The target is a rhodanese-like domain-containing protein from Chloroflexota.

Target sequence: MKHLILEVFMMKTITREELKRRLDLRERIQLVMVLKDWAFESLHIPGSVHYDSYYSLAEAAKTLSPDEEIIVYCANPACPASYRAYHFLKSLGFRNVFRYSGGIEDWMNAGYPLEGSLAGEPAWAAA

Starting binder sequence: DKEDIKRYANAALKMVKTILEEEKALKGEDIPKFDKFDRKFDKLYKRGEKYKDKVENSDNAKKYLKQIDKIVEDLEKILDEAQ

Predicted structure:
């Protein structure tokens, strides 16, 4: 079946609207920003945790069930860090991993809530 | 520990393998210089499988971490080149 083959080769993704809906409803998810400490401190989606290495991500993941819903994101669609983290988590045995491809840039463009030292600044000031 | 390091090493190498397989299946033959790109993928794939075997047969995977990190780096370079 074409759809089954596409699912095997296609990455699971989540849109900004669906992510916002889940956060508003306080759904249980693990939201992971895959960028450096300074980027996380500056600006991140509320409820995010961050890891700047695959080793530290693997350490943190030890306490999570393989059925845990995990959403990974980074800066924007051109940032490959979340694509690689998606596959790394799948390799650790997690079954419910999603990539938020739009990343912090897309979230900010939607005007959605942000946390960090630059939260509440205009987008040009955050650059 | 030794189990945590082995878990990390196996996951990193499996990640490399999965991304290589996915990129090769998706690129097709329409891409310029596909033969060169395909050969780089095959070489990196073989290196990944070699170190997967080394990690599986070792009580201390820590001694392979530098080479595994290099394999991940090389994957990133190949993917950037294919952009």
């Amino acid at each position: 079946m074409k759809h089954l083959i596409l699912e095997v080769f296609m990455m699971k993704t989540i849109t900004r609207e669906e992510l916002k809906r889940r956060l508003d409803l306080r759904e249980r998810i693990q939201l992971v920003m895959v960028l450096k400490d300074w980027a996380f401190e500056s600006l991140h989606i509320p409820g995010s945790v961050h890891y700047d290495s695959y080793y530290s991500l693997a350490e943190a993941a030890k306490t999570l069930s393989p059925d845990e819903e995990i959403i990974v994101y980074c800066a924007n669609p051109a940032c490959p860090a979340s694509y690689r983290a998606y596959h790394f988590l799948k390799s650790l045995g997690f079954r419910n991993v999603f990539r938020y491809s739009g990343g912090i840039e897309d979230w900010m463009n939607a005007g959605y809530p942000l946390e960090g030292s630059l939260a509440g600044e205009p987008a040009w000031a955050a650059a | 520990d030794k189990e945590d390091i082995k878990r990390y090493a196996n996951a990193a190498l499996k990640m490399v393998k999965t991304i290589l397989e996915e990129e090769k299946a998706l690129k097709g033959e329409d891409i310029p210089k596909f033969d060169k790109f395909d050969r780089k993928f095959d070489k990196l794939y073989k290196r990944g499988e070699k170190y997967k075997d080394k990690v599986e047969n070792s009580d201390n995977a820590k001694k392979y971490l530098k080479q595994i990190d290099k394999i991940v780096e090389d994957l990133e370079k190949i993917l950037d080149e294919a952009q």

All structures here are computer models, and all binding effects are predicted from them rather than measured.

## Candidate 1

With Tyr8Met, Glu22Gln and Val72Leu, the binder's affinity probably sinks far below the starting design's. Originally, Tyr8 lies against target Tyr54, Tyr55 and Phe88, Val72 touches target Tyr54, and Glu22 hydrogen-bonds to target Tyr83 and His87. The variant has no reliable bound model. Losing the aromatic ring or the charge could matter, but the effects cannot be separated.

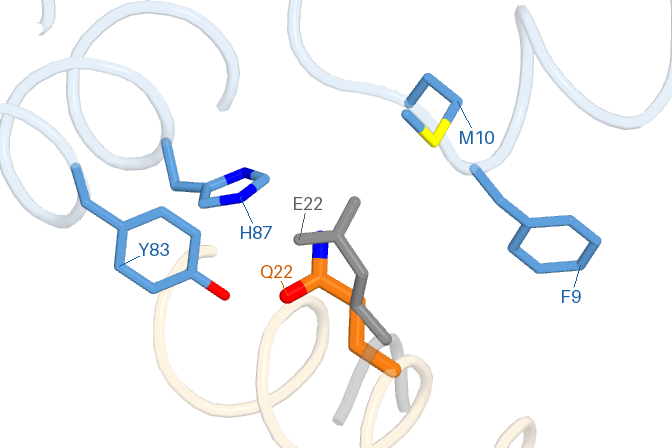
Glu22Gln overlaid on the earlier pose near target Tyr83 and His87, with the old side chain gray, the new orange and target residues blue. Dashes in these pictures mark polar contacts in a single prediction; only those that persist from model to model count as bonds in the text.

## Candidate 2

The binding outlook for Phe41Tyr is likely positive, and it enters the working design. Neither ring, on helix 2, steadily touches the target. Elsewhere, binder Gln83 gains a hydrogen bond to the backbone of target Ala78, so the benefit may be indirect.

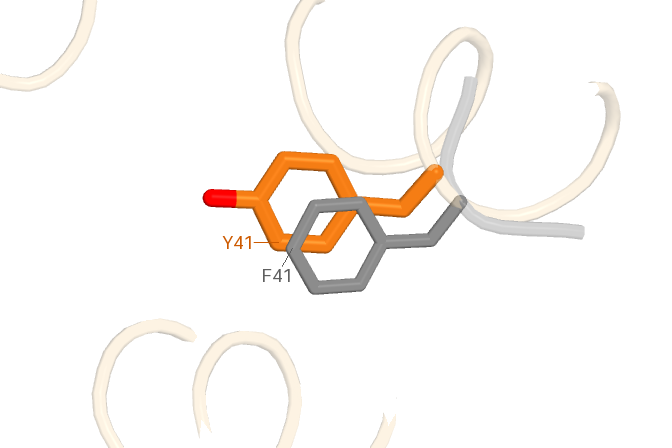
Phe41Tyr, with no target residue close enough to draw.

## Candidate 3

If Glu76Ile is introduced, the target is predicted to find the binder a far looser partner. Glu76, on helix 3, forms a salt bridge with target Arg84. Isoleucine cannot pair with that charge, which may explain why no dependable pose emerges.

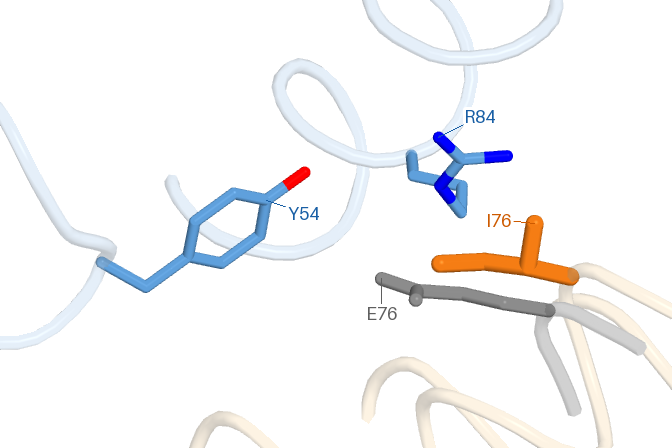
Glu76Ile beside target Tyr54 and Arg84.

## Candidate 4

The affinity of the Ala12Ile, Lys14Thr and Glu76Tyr variant probably falls far below the working design's. Ile12 reaches target Tyr54 and Phe88, where alanine only grazes Phe88, and Thr14 keeps lysine's contact with target Ser91. Tyr76 rests on target Arg84 without the salt bridge, a plausible cost. Binder Arg7, Met15 and Val72 also lose contacts.

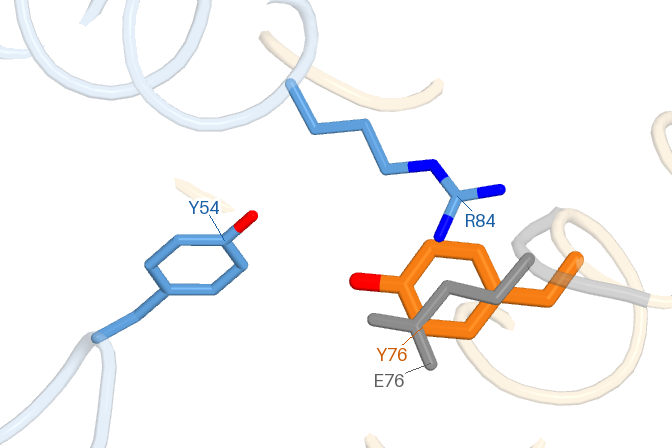
Glu76Tyr beside target Tyr54 and Arg84.

## Candidate 5

For Ala12Phe with Ile19Asn, the binding outlook is likely very negative. Ile19, on helix 1, nestles against target Tyr83, Arg84 and His87, and the variant yields no trustworthy pose. Polar asparagine may fill that site poorly, or phenylalanine may crowd the space near target Phe88.

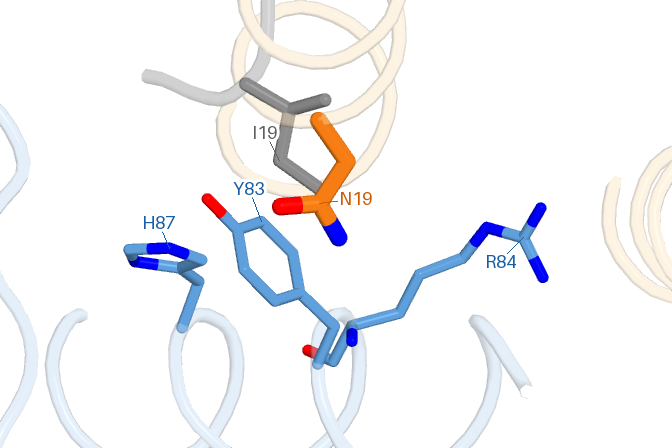
Ile19Asn beside target Tyr83, Arg84 and His87.

## Candidate 6

With Glu29Lys and Gly48Ala, the target is expected to find a tighter partner, and both are carried forward. Neither the loop position 29 nor position 48 in helix 2 holds a steady target contact, before or after. Alanine may stabilize the helix, but contacts do not explain the gain.

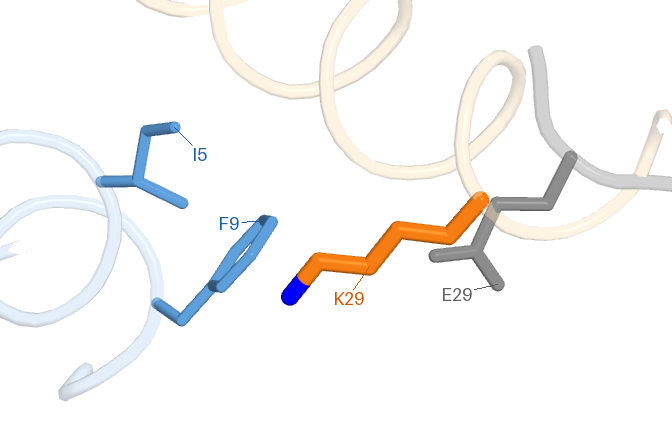
Glu29Lys near target Ile5 and Phe9.

## Candidate 7

Ile19Val, Ala25Pro and Leu79Tyr together probably leave affinity far below the working design's. The shorter Val19 keeps target Tyr83 but loses Arg84 and His87. Tyr79 trades leucine's contacts with target Tyr83 and Arg84 for Pro80. Position 25 stays clear of the target, though proline could distort helix 1. Each might contribute.

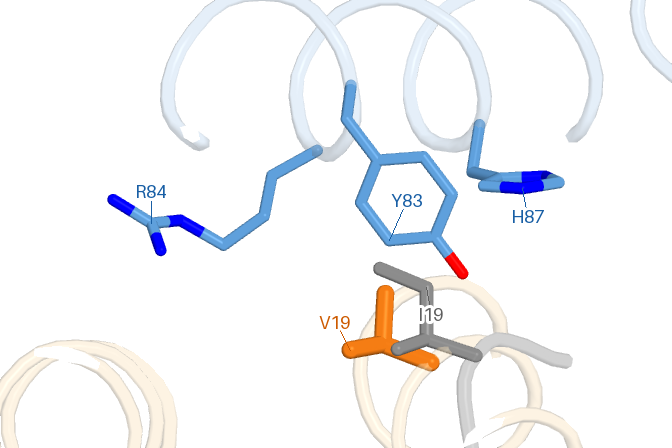
Ile19Val beside target Tyr83, Arg84 and His87.

## Candidate 8

The binding outlook for Ala12Ile with Lys29Glu is likely neutral, and the working design stands. Ile12 again reaches target Tyr54 and Phe88, while binder Val72 loses Tyr54, perhaps an even exchange. Position 29 still makes no steady contact. Isoleucine thus seems tolerated, pointing toward the other replacements in candidate 4.

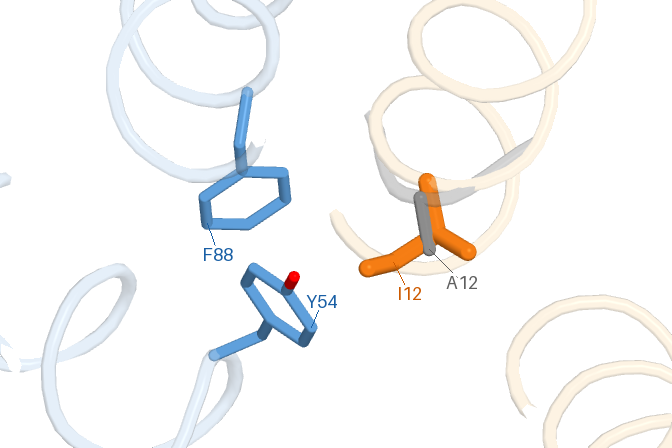
Ala12Ile beside target Tyr54 and Phe88.

## Candidate 9

Given Ala12Val and Glu22Leu, the target is predicted to find the binder a much looser partner. No reliable pose emerges. Glu22 touches target Val8 and hydrogen-bonds to target Tyr83 and His87, bonds that leucine cannot make. Since position 12 appears to accept the larger isoleucine, Glu22Leu is the likelier cause.

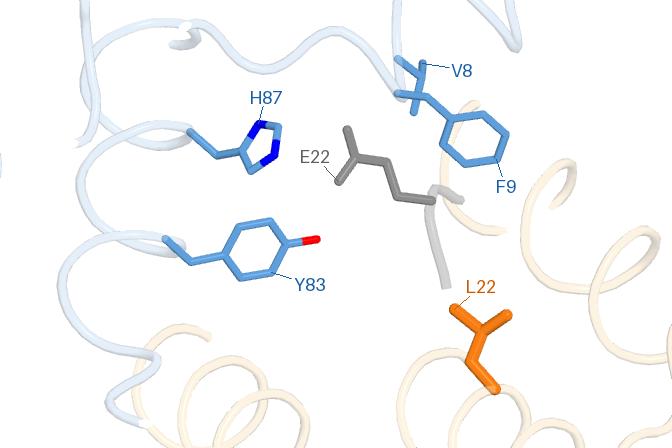
Glu22Leu overlaid on the earlier pose near target Val8, Tyr83 and His87.

## Candidate 10

The Leu26Phe and Glu76Lys variant's affinity probably drops below the working design's. Position 26, on helix 1, has no steady target contact in either form. Lys76 still lies against target Arg84, but swaps the salt bridge for like charges. The decline is milder than with isoleucine here, so the shared problem may be the missing acid more than repulsion.

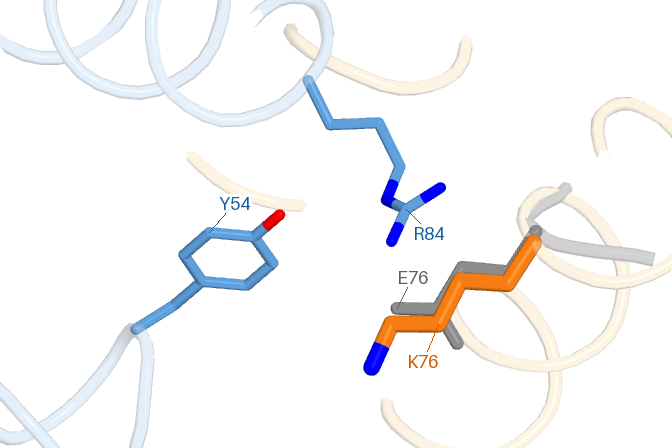
Glu76Lys beside target Tyr54 and Arg84.

## Candidate 11

For Glu22Asp, the binding outlook is likely very negative. Aspartate keeps the charge and the contact with target Val8, but loses the hydrogen bonds to target Tyr83 and His87. Being one carbon shorter, it apparently cannot reach them. This lone replacement suggests that charge is not enough here.

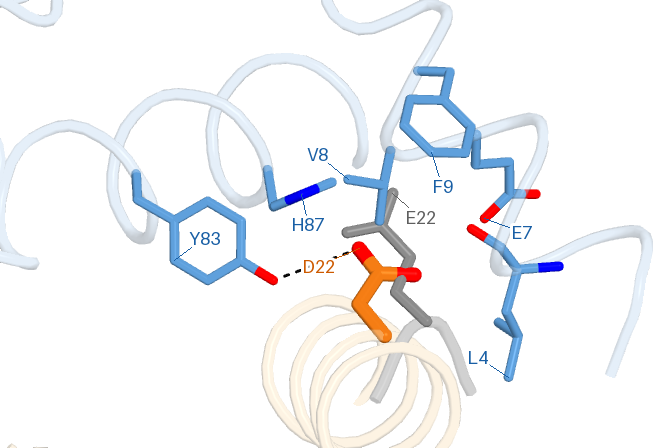
Glu22Asp near target Val8, Phe9, Tyr83 and His87.

## Candidate 12

If Thr18Asp, Asp30Asn and Asp69Ala are introduced, the target is expected to find a tighter partner, and all join the working design. Thr18 rests on target His87, whereas Asp18 only brushes His87 and Ser91. Positions 30 (loop) and 69 (helix 3) make no steady target contact either way.

Elsewhere, binder Leu65 gains contact with target Tyr55. Binder Glu76 now touches and hydrogen-bonds to target Tyr54, giving up its packing on Arg84 while keeping the salt bridge. Helix 3 may sit better, though no single replacement can be credited.

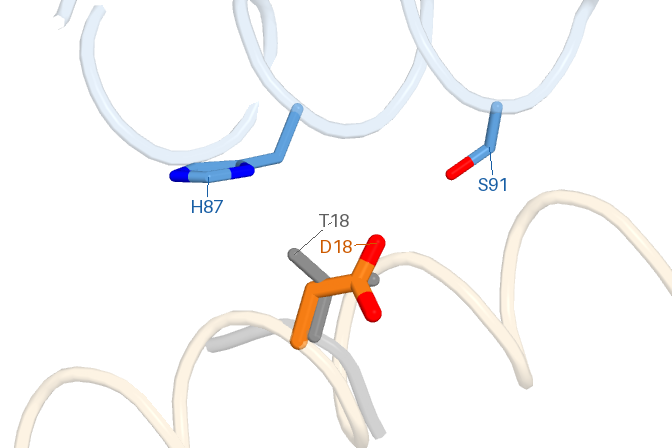
Thr18Asp beside target His87 and Ser91.

## Candidate 13

With Tyr8Phe, Ala11Ser and Glu76Leu, affinity probably sinks far below the working design's. No dependable pose is found. Phe8 keeps the ring but lacks the hydroxyl, and Ser11 adds polarity where alanine fits against target Phe88, Ser91 and Leu92. Leu76 forfeits the polar bonds to target Tyr54 and Arg84, which alone might suffice.

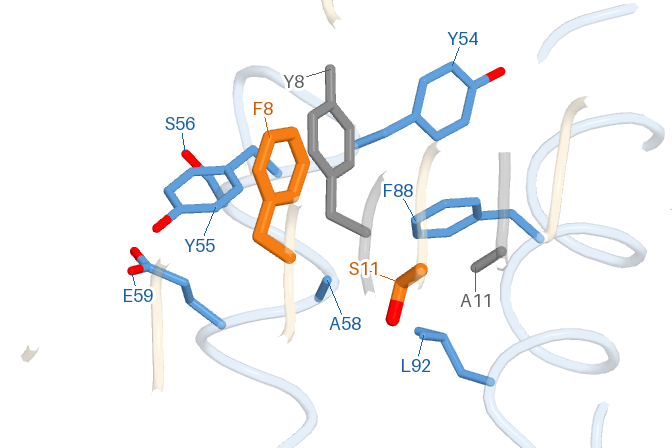
Tyr8Phe and Ala11Ser overlaid on the earlier pose near target Tyr54, Tyr55, Phe88 and Leu92.

## Candidate 14

The binding outlook for Met15Phe with Gln83His is likely very negative. Met15 fits among target Tyr54, Arg84, His87 and Phe88, and its backbone hydrogen-bonds to target Ser91. The binder's terminal Gln83 touches target Tyr83 and hydrogen-bonds to Arg84. The variant has no convincing pose, perhaps because rigid rings fit less well than these flexible chains.

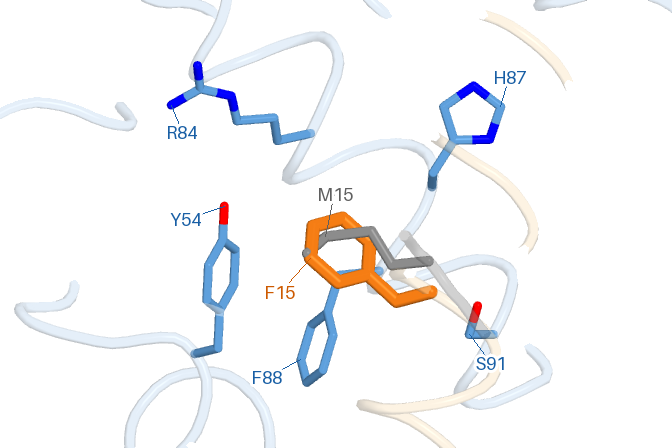
Met15Phe among target Tyr54, Arg84, His87, Phe88 and Ser91.

## Candidate 15

With Lys14Arg, Ile19Leu and Gln83Val, the target is predicted to find a far looser partner. The bound arrangement is unresolved. Arginine keeps the charge of Lys14, which borders target Ser91. Leucine changes the branching against target Tyr83, Arg84 and His87, and valine cannot make glutamine's side-chain hydrogen bonds. Shape at position 19 may matter, but is not tested alone.

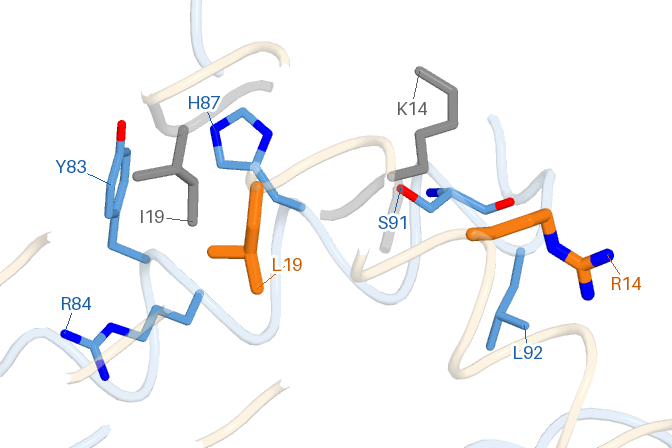
Ile19Leu and Lys14Arg overlaid on the earlier pose near target Tyr83, Arg84, His87 and Ser91.

## Candidate 16

The Arg7Met and Glu76Pro variant's affinity probably falls far below the working design's. Arg7 touches target Leu92 and hydrogen-bonds to the backbone of target Ala58, a bond methionine's side chain cannot donate. Proline removes the salt bridge to target Arg84 and may kink helix 3. Either could explain the lack of a reliable pose.

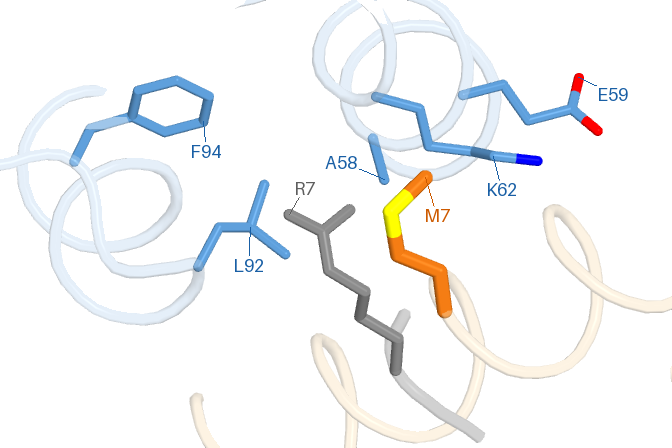
Arg7Met overlaid on the earlier pose near target Ala58 and Leu92.

## Candidate 17

For Tyr8Pro with Ala11Gly, the binding outlook is likely very negative. No trustworthy pose emerges. The replacements remove the ring facing target Tyr54, Tyr55 and Phe88 and the methyl facing target Phe88, Ser91 and Leu92. Both may also destabilize helix 1.

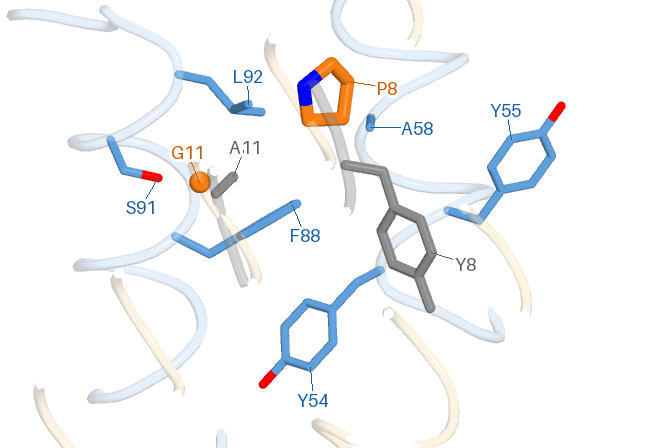
Tyr8Pro and Ala11Gly near target Tyr54, Tyr55, Phe88 and Leu92.

## What the predictions favor

The best design is candidate 12, carrying Thr18Asp, Glu29Lys, Asp30Asn, Phe41Tyr, Gly48Ala and Asp69Ala. Its interface is modelled with confidence, and it is predicted to bind far better than the start.

Final binder sequence: DKEDIKRYANAALKMVKDILEEEKALKGKNIPKFDKFDRKYDKLYKRAEKYKDKVENSDNAKKYLKQIAKIVEDLEKILDEAQ

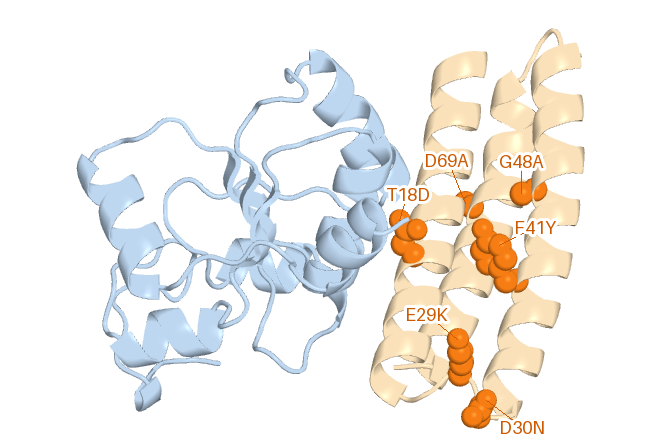
The final complex, with the target pale blue, the binder pale orange and side chains that differ from the start as orange spheres.

The predictions most clearly favor two binder glutamates, each tested by a lone replacement. Position 22 needs the reach to hydrogen-bond to target Tyr83 and His87. Position 76 needs an acid to pair with target Arg84, which binder Asp80 also bridges in the final model.

Helix 1 supplies most of the packing. The models favor aromatic Tyr8, small Ala11, flexible Met15 and branched Ile19 against the target surface around Tyr54, Tyr55, His87 and Phe88, with binder Arg7 bonding to the target backbone. These preferences are less certain, because those positions change only in combination. Binder Leu65, Leu79 and Gln83 add support, and Ala25 and Leu26 finally rest on target Phe9.

The predictions argue against shortening or neutralizing the key glutamates, reshaping the central side chains, or putting proline in the helices. The predicted gains come from replacements at the edge of the interface or away from it, with the core side chains left intact.